Mutations in a minibinder against a Corynebacterium DUF6457 protein

Let us begin with the surface the binder covered. It lay on the helices of a DUF6457 domain-containing protein from Corynebacterium, where aspartates, glutamates and histidines bordered a hydrophobic patch of leucine and valine. Our 76-residue minibinder rested across it on two helices. None of these binders was made or assayed, so every structure and outcome is a prediction.

The target sequence: MQPSSETSFTVDTTPSKNNEAEKMQKMYQWLDTVCTELDIDPDILAEVVPHLLNLTRDVAHGPSRPAAPMTSFLLGLAAGRSGTSTDDWAESTLVNALHLQEIIAKNYPEAK

The starting binder: SPMTPEEKRADLERLGRRADRYAKRIKIYQAKYASVKENGGGSGKALAAMRLIRKVIERSKQELRNALREMEEVAA

At the start, binder helix 1 faced the target's acidic E47, D87 and E91, while helix 2 covered its V95, L98 and H99 and reached H51 and E102. Each step mutated the running best. Mutated positions are always the binder's, and I will flag their partners as the target's.

1. We begin with Y22H and Y29D, both in helix 1. Y22 hydrogen-bonded to target E47 and H51, while Y29 hydrogen-bonded to target E91 and lay against it and V95. The calculation disfavored the pair, so the starting design stayed. The variant could not be placed reliably, but an aspartate facing target E91 may have been repelled.

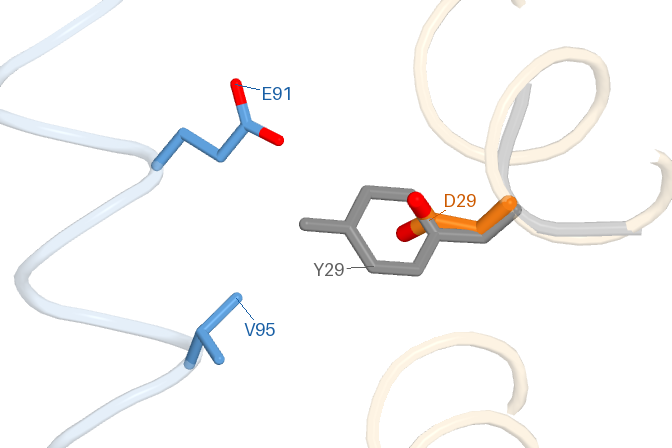
Y29D, laid onto the earlier design's pose, with the old side chain gray, the new one orange, and target E91 and V95 blue. In every panel, a dashed line is a polar contact in that particular model; the discussion ignores those that don't recur across predictions.

2. Next came E63H, in helix 2, where the glutamate rested against target H51. It was predicted to destabilize the complex and was dropped. No dependable binding geometry emerged, so the contacts could not explain why histidine fared worse in this background.

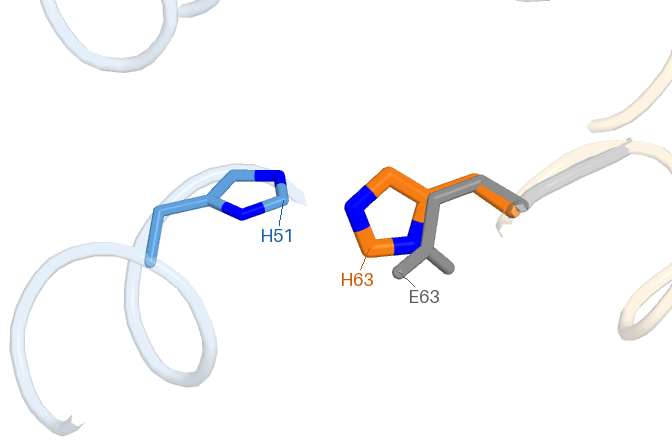
E63H, laid onto the earlier design's pose, beside target H51.

3. R59A shortened a helix 2 arginine that hydrogen-bonded to target H51 and leaned on it and L98. The calculation favored this, and it became the running best. A59 only grazed target H51, L94 and L98. Binder E63 gained a hydrogen bond to target H51 as binder Y22 lost its own, and binder R21 stopped pressing against target E47. Perhaps the long arginine had crowded that histidine.

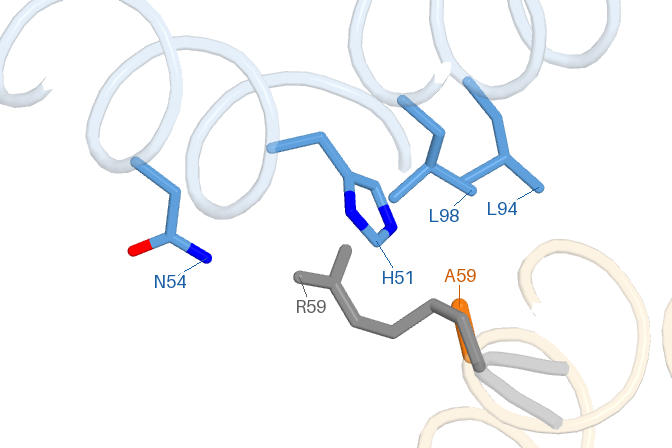
R59A among target H51, N54, L94 and L98.

4. Now consider Y29F with S60A. Y29 offered its hydroxyl to target E91, while S60, in helix 2, only brushed target L94. The pair was strongly disfavored and set aside. The variant's placement was uncertain; losing the tyrosine's hydrogen bond was a plausible cause, though S60A may have contributed.

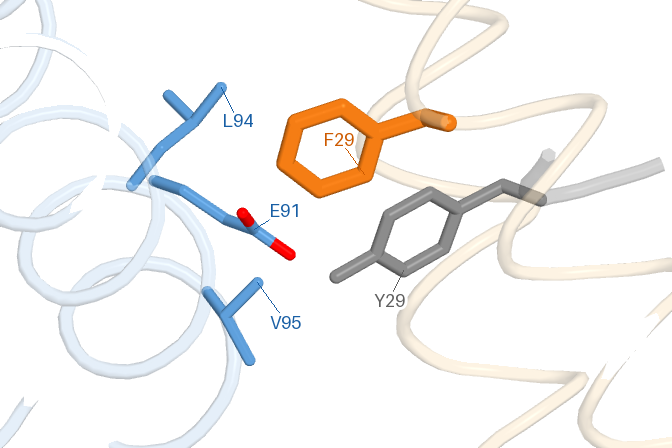
Y29F with target E91, L94 and V95.

5. Y22N and V56L changed both helices, where Y22 lay against target E47 and V56 against target V95. Together they were predicted to destabilize the complex greatly, and neither was kept. With no trustworthy structure, I can only suggest that asparagine covered too little surface, or that leucine fitted the valine's space poorly.

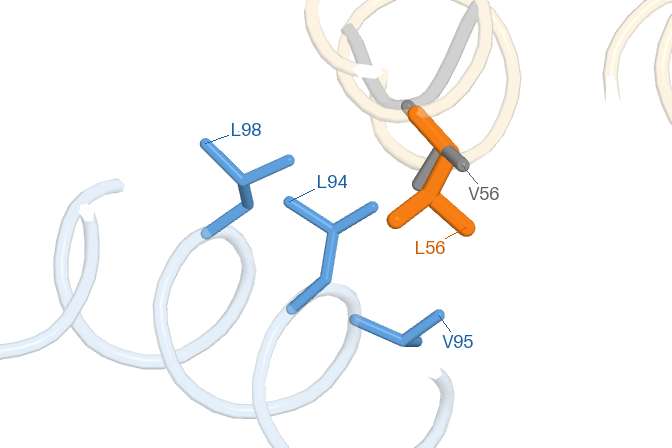
V56L, laid onto the earlier design's pose, near target L94, V95 and L98.

6. This step combined Y29F with V56A. Both old residues touched target V95, and Y29 also hydrogen-bonded to target E91. The calculation disfavored the variant by a wide margin, and the running best stood. Again the binding geometry was unresolved. Removing a hydroxyl and trimming a hydrophobic contact could each have been costly.

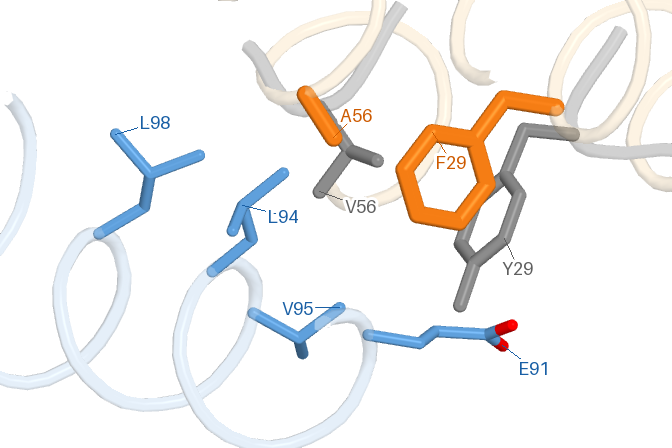
Y29F and V56A facing target E91, L94, V95 and L98.

7. K55R and E63L both fell in helix 2. K55 lay along target E102 in a salt bridge, and E63 hydrogen-bonded to target H51. The pair was predicted to stabilize the complex and was carried forward. R55 kept the salt bridge, L63 settled against target E47, and binder A59 now met target L94. Removing a negative charge near that E47 may have helped, although neither mutation was tried alone.

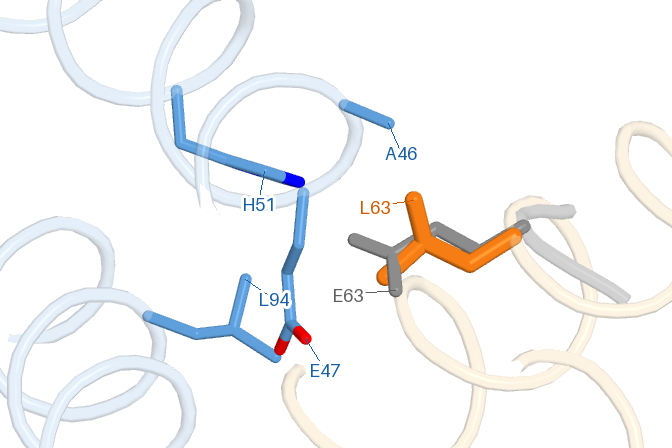
E63L with target A46, E47, H51 and L94.

8. Q30K, in helix 1, came with G41N, in the loop. Neither old residue had a lasting contact with the target. The calculation was essentially indifferent, and the running best was retained. The new side chains also stayed off the target, which probably explained the result, though binder A59 eased away from target L94.

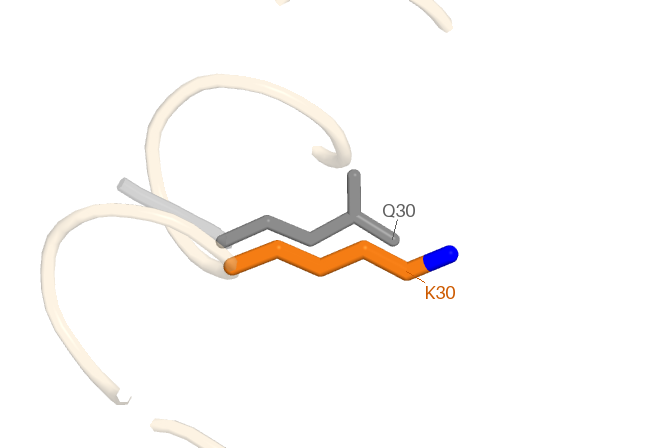
Q30K, with no target residue close enough to be drawn.

9. Then came Y29M and L63F. Y29 lay against target E91 and hydrogen-bonded to it, and L63 touched target E47. A large destabilization was predicted, and both were discarded. M29 still touched target E91 but made no hydrogen bond, while F63 spanned target E47 and H51. Binder R55 gained contact with target L98, including its backbone, and binder R14 stopped resting on target D43. The missing hydroxyl, the bulky phenyl ring, or both could have been responsible.

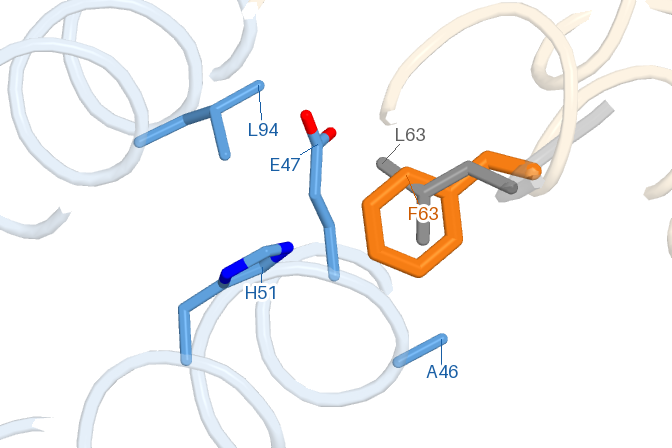
L63F beside target A46, E47, H51 and L94.

10. R18H and R21K altered helix 1, where R18 formed a salt bridge with target D43, and R21 with target D43, E47 and D87. Predicted stability was about the same, and the pair was not adopted. H18 hydrogen-bonded to target D43, and K21 still bridged target E47 and D87. Binder R14 lost its salt bridge to target D43, and binder A59 loosened from target L94. Apparently this acidic edge accepted several polar arrangements.

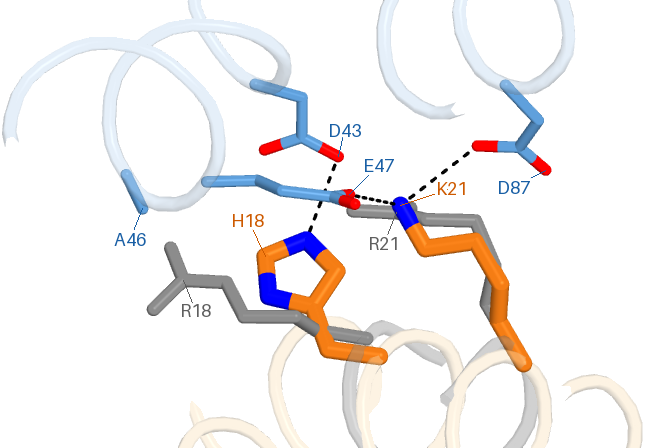
R21K and R18H with target D43, A46, E47 and D87.

11. Take I28R with L63H. I28, in helix 1, had no persistent partner, and L63 rested on target E47. This variant was favored by the calculation and took over as the running best. R28 formed a salt bridge with target E91, while H63 kept the target E47 contact and hydrogen-bonded to target H51. Binder R55 settled onto target L98 as binder A59 drew back from target L94. Either new polar contact could have helped. Histidine had been disfavored here in step 2, but against glutamate and with binder R59 still engaging target H51, so context probably mattered.

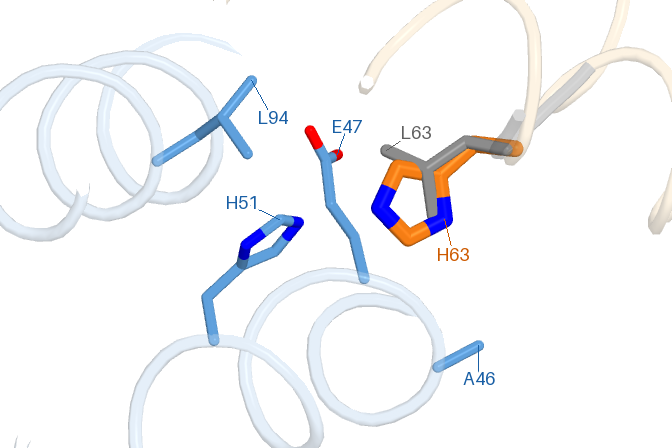
L63H among target A46, E47, H51 and L94.

12. Y29H and V56M replaced the tyrosine held against target E91 and the valine on target V95. The calculation heavily disfavored them, and neither went forward. H29 kept a hydrogen bond to target E91 but no longer lay against it, and M56 spread across target E91, L94 and V95. Binder R25 also reached target D87, and binder A59 target L94. The added contacts seemingly could not offset a smaller ring, a crowded methionine, or both.

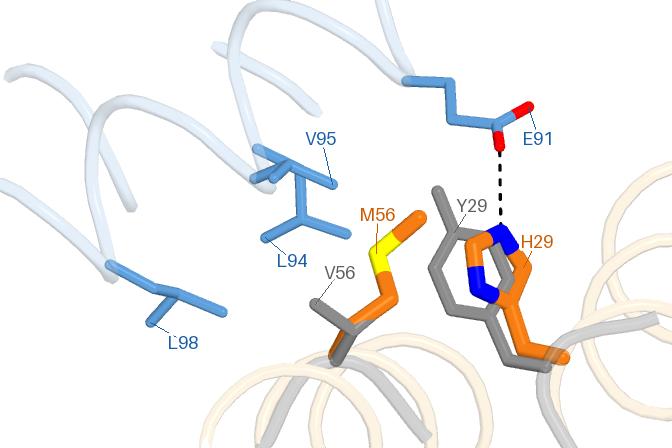
V56M and Y29H facing target E91, L94, V95 and L98.

13. R18N came alone, replacing an arginine salt-bridged to target D43. It was predicted to leave stability about unchanged, so R18 remained. N18 hydrogen-bonded to the same aspartate, and binder V56 gained contact with target L94. This suggested that a neutral hydrogen-bond donor sufficed at position 18.

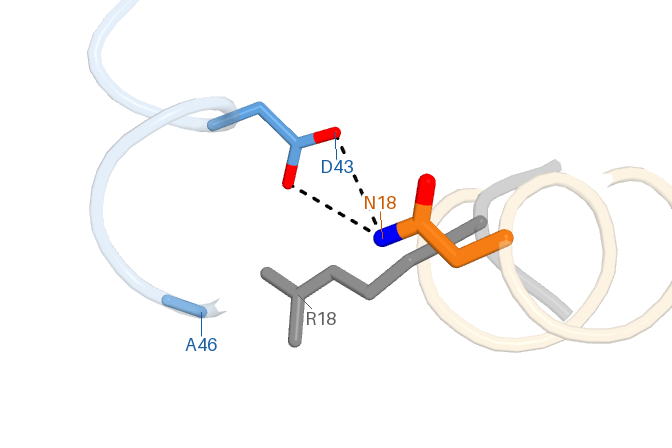
R18N near target D43 and A46.

14. R14K and Y29N both lay in helix 1. R14 rested on target D43 in a salt bridge, and Y29 on target E91 with a hydrogen bond. The pair was predicted to destabilize the complex and was left behind. K14 scarcely reached its aspartate, and N29 kept the hydrogen bond without the packing. Target D87 traded binder R21 for R25 and R28. As in step 12, a hydrogen bond alone may not have replaced tyrosine, though R14K was an equally possible cause.

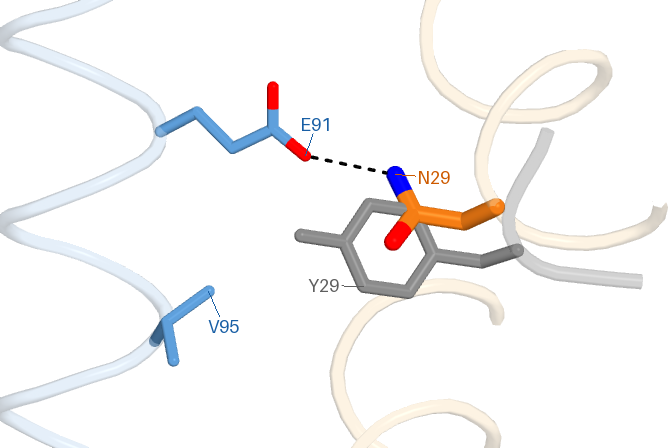
Y29N with target E91 and V95.

15. K27A removed a helix 1 lysine with no regular target partner, while S60N enlarged a serine that skimmed target L94. The calculation disfavored the combination, and the running best held. A27 stayed clear of the target, and N60 lightly touched target E47 and L94. Binder R25 and V56 even gained contacts, with target D87 and L94 respectively, so the contacts did not explain this loss.

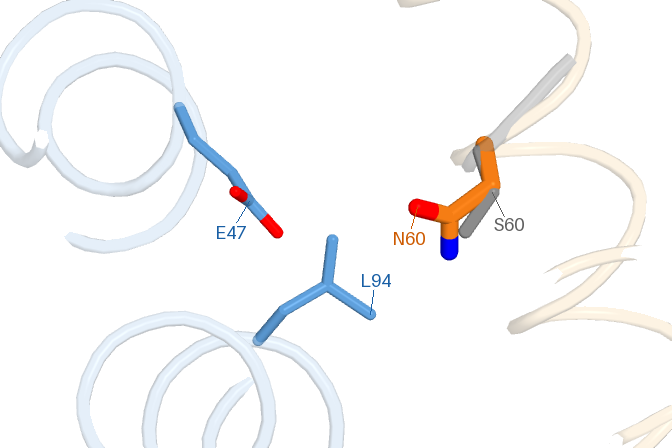
S60N near target E47 and L94.

16. H63F exchanged one ring for another, where histidine lay on target E47 and hydrogen-bonded to target H51. The mutation was predicted to destabilize the complex, and H63 stayed. F63 touched both partners but could not hydrogen-bond. Because this mutation came alone, it was good evidence that a polar ring suited the site better than a larger, nonpolar one.

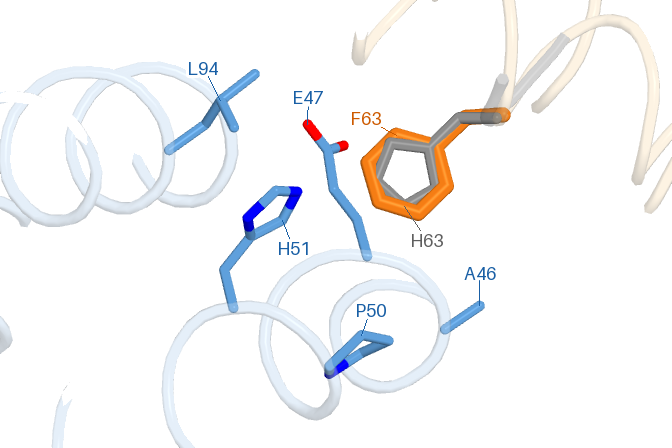
H63F among target A46, E47, P50, H51 and L94.

17. R51K changed a helix 2 arginine that sat near the like charge of target K106. The calculation showed no real preference, and R51 was kept. K51 made only glancing contact with target E102, and binder R55 lifted off target L98. Position 51 probably contributed little with either side chain.

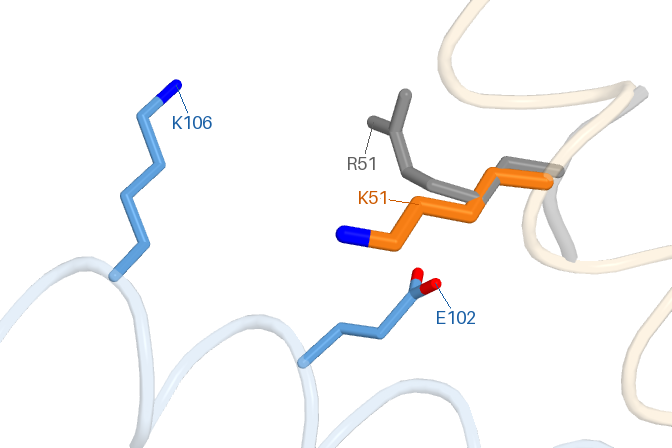
R51K beside target E102 and K106.

The best design overall was therefore the one from step 11, carrying I28R, K55R, R59A and E63H relative to the start. It was predicted to form a far more stable complex than the starting binder, and its interface was modelled with confidence.

Its sequence: SPMTPEEKRADLERLGRRADRYAKRIKRYQAKYASVKENGGGSGKALAAMRLIRRVIEASKQHLRNALREMEEVAA

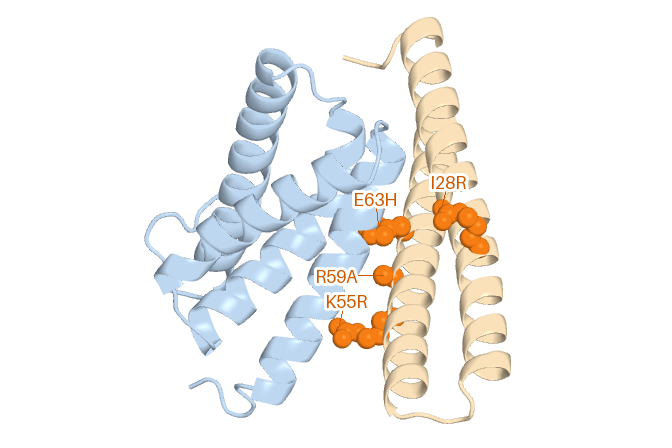
The whole final complex, with the target pale blue, the binder pale orange, and the side chains that differ from the start as orange spheres.

So what did this target want from a binder? On helix 1, the predictions favored a positive face, with R14, R18, R21, R25 and R28 meeting target D43, E47, D87 and E91. Position 18 tolerated other polar residues, and position 21 a lysine. They also favored keeping Y22 against target E47 and, especially, Y29 against target E91, where tyrosine supplied both packing and a hydrogen bond. Every variant lacking Y29 was disfavored, although each carried a second mutation.

On helix 2, the predictions favored hydrophobic L52 and V56 over target L98 and V95, a positive residue at 55 for target E102, a small alanine at 59 and, in that setting, a histidine at 63 to hydrogen-bond with target H51. They argued against arginine at 59 and phenylalanine at 63 and, less directly because those mutations came in pairs, against replacing either interface tyrosine, resizing V56 or altering S60.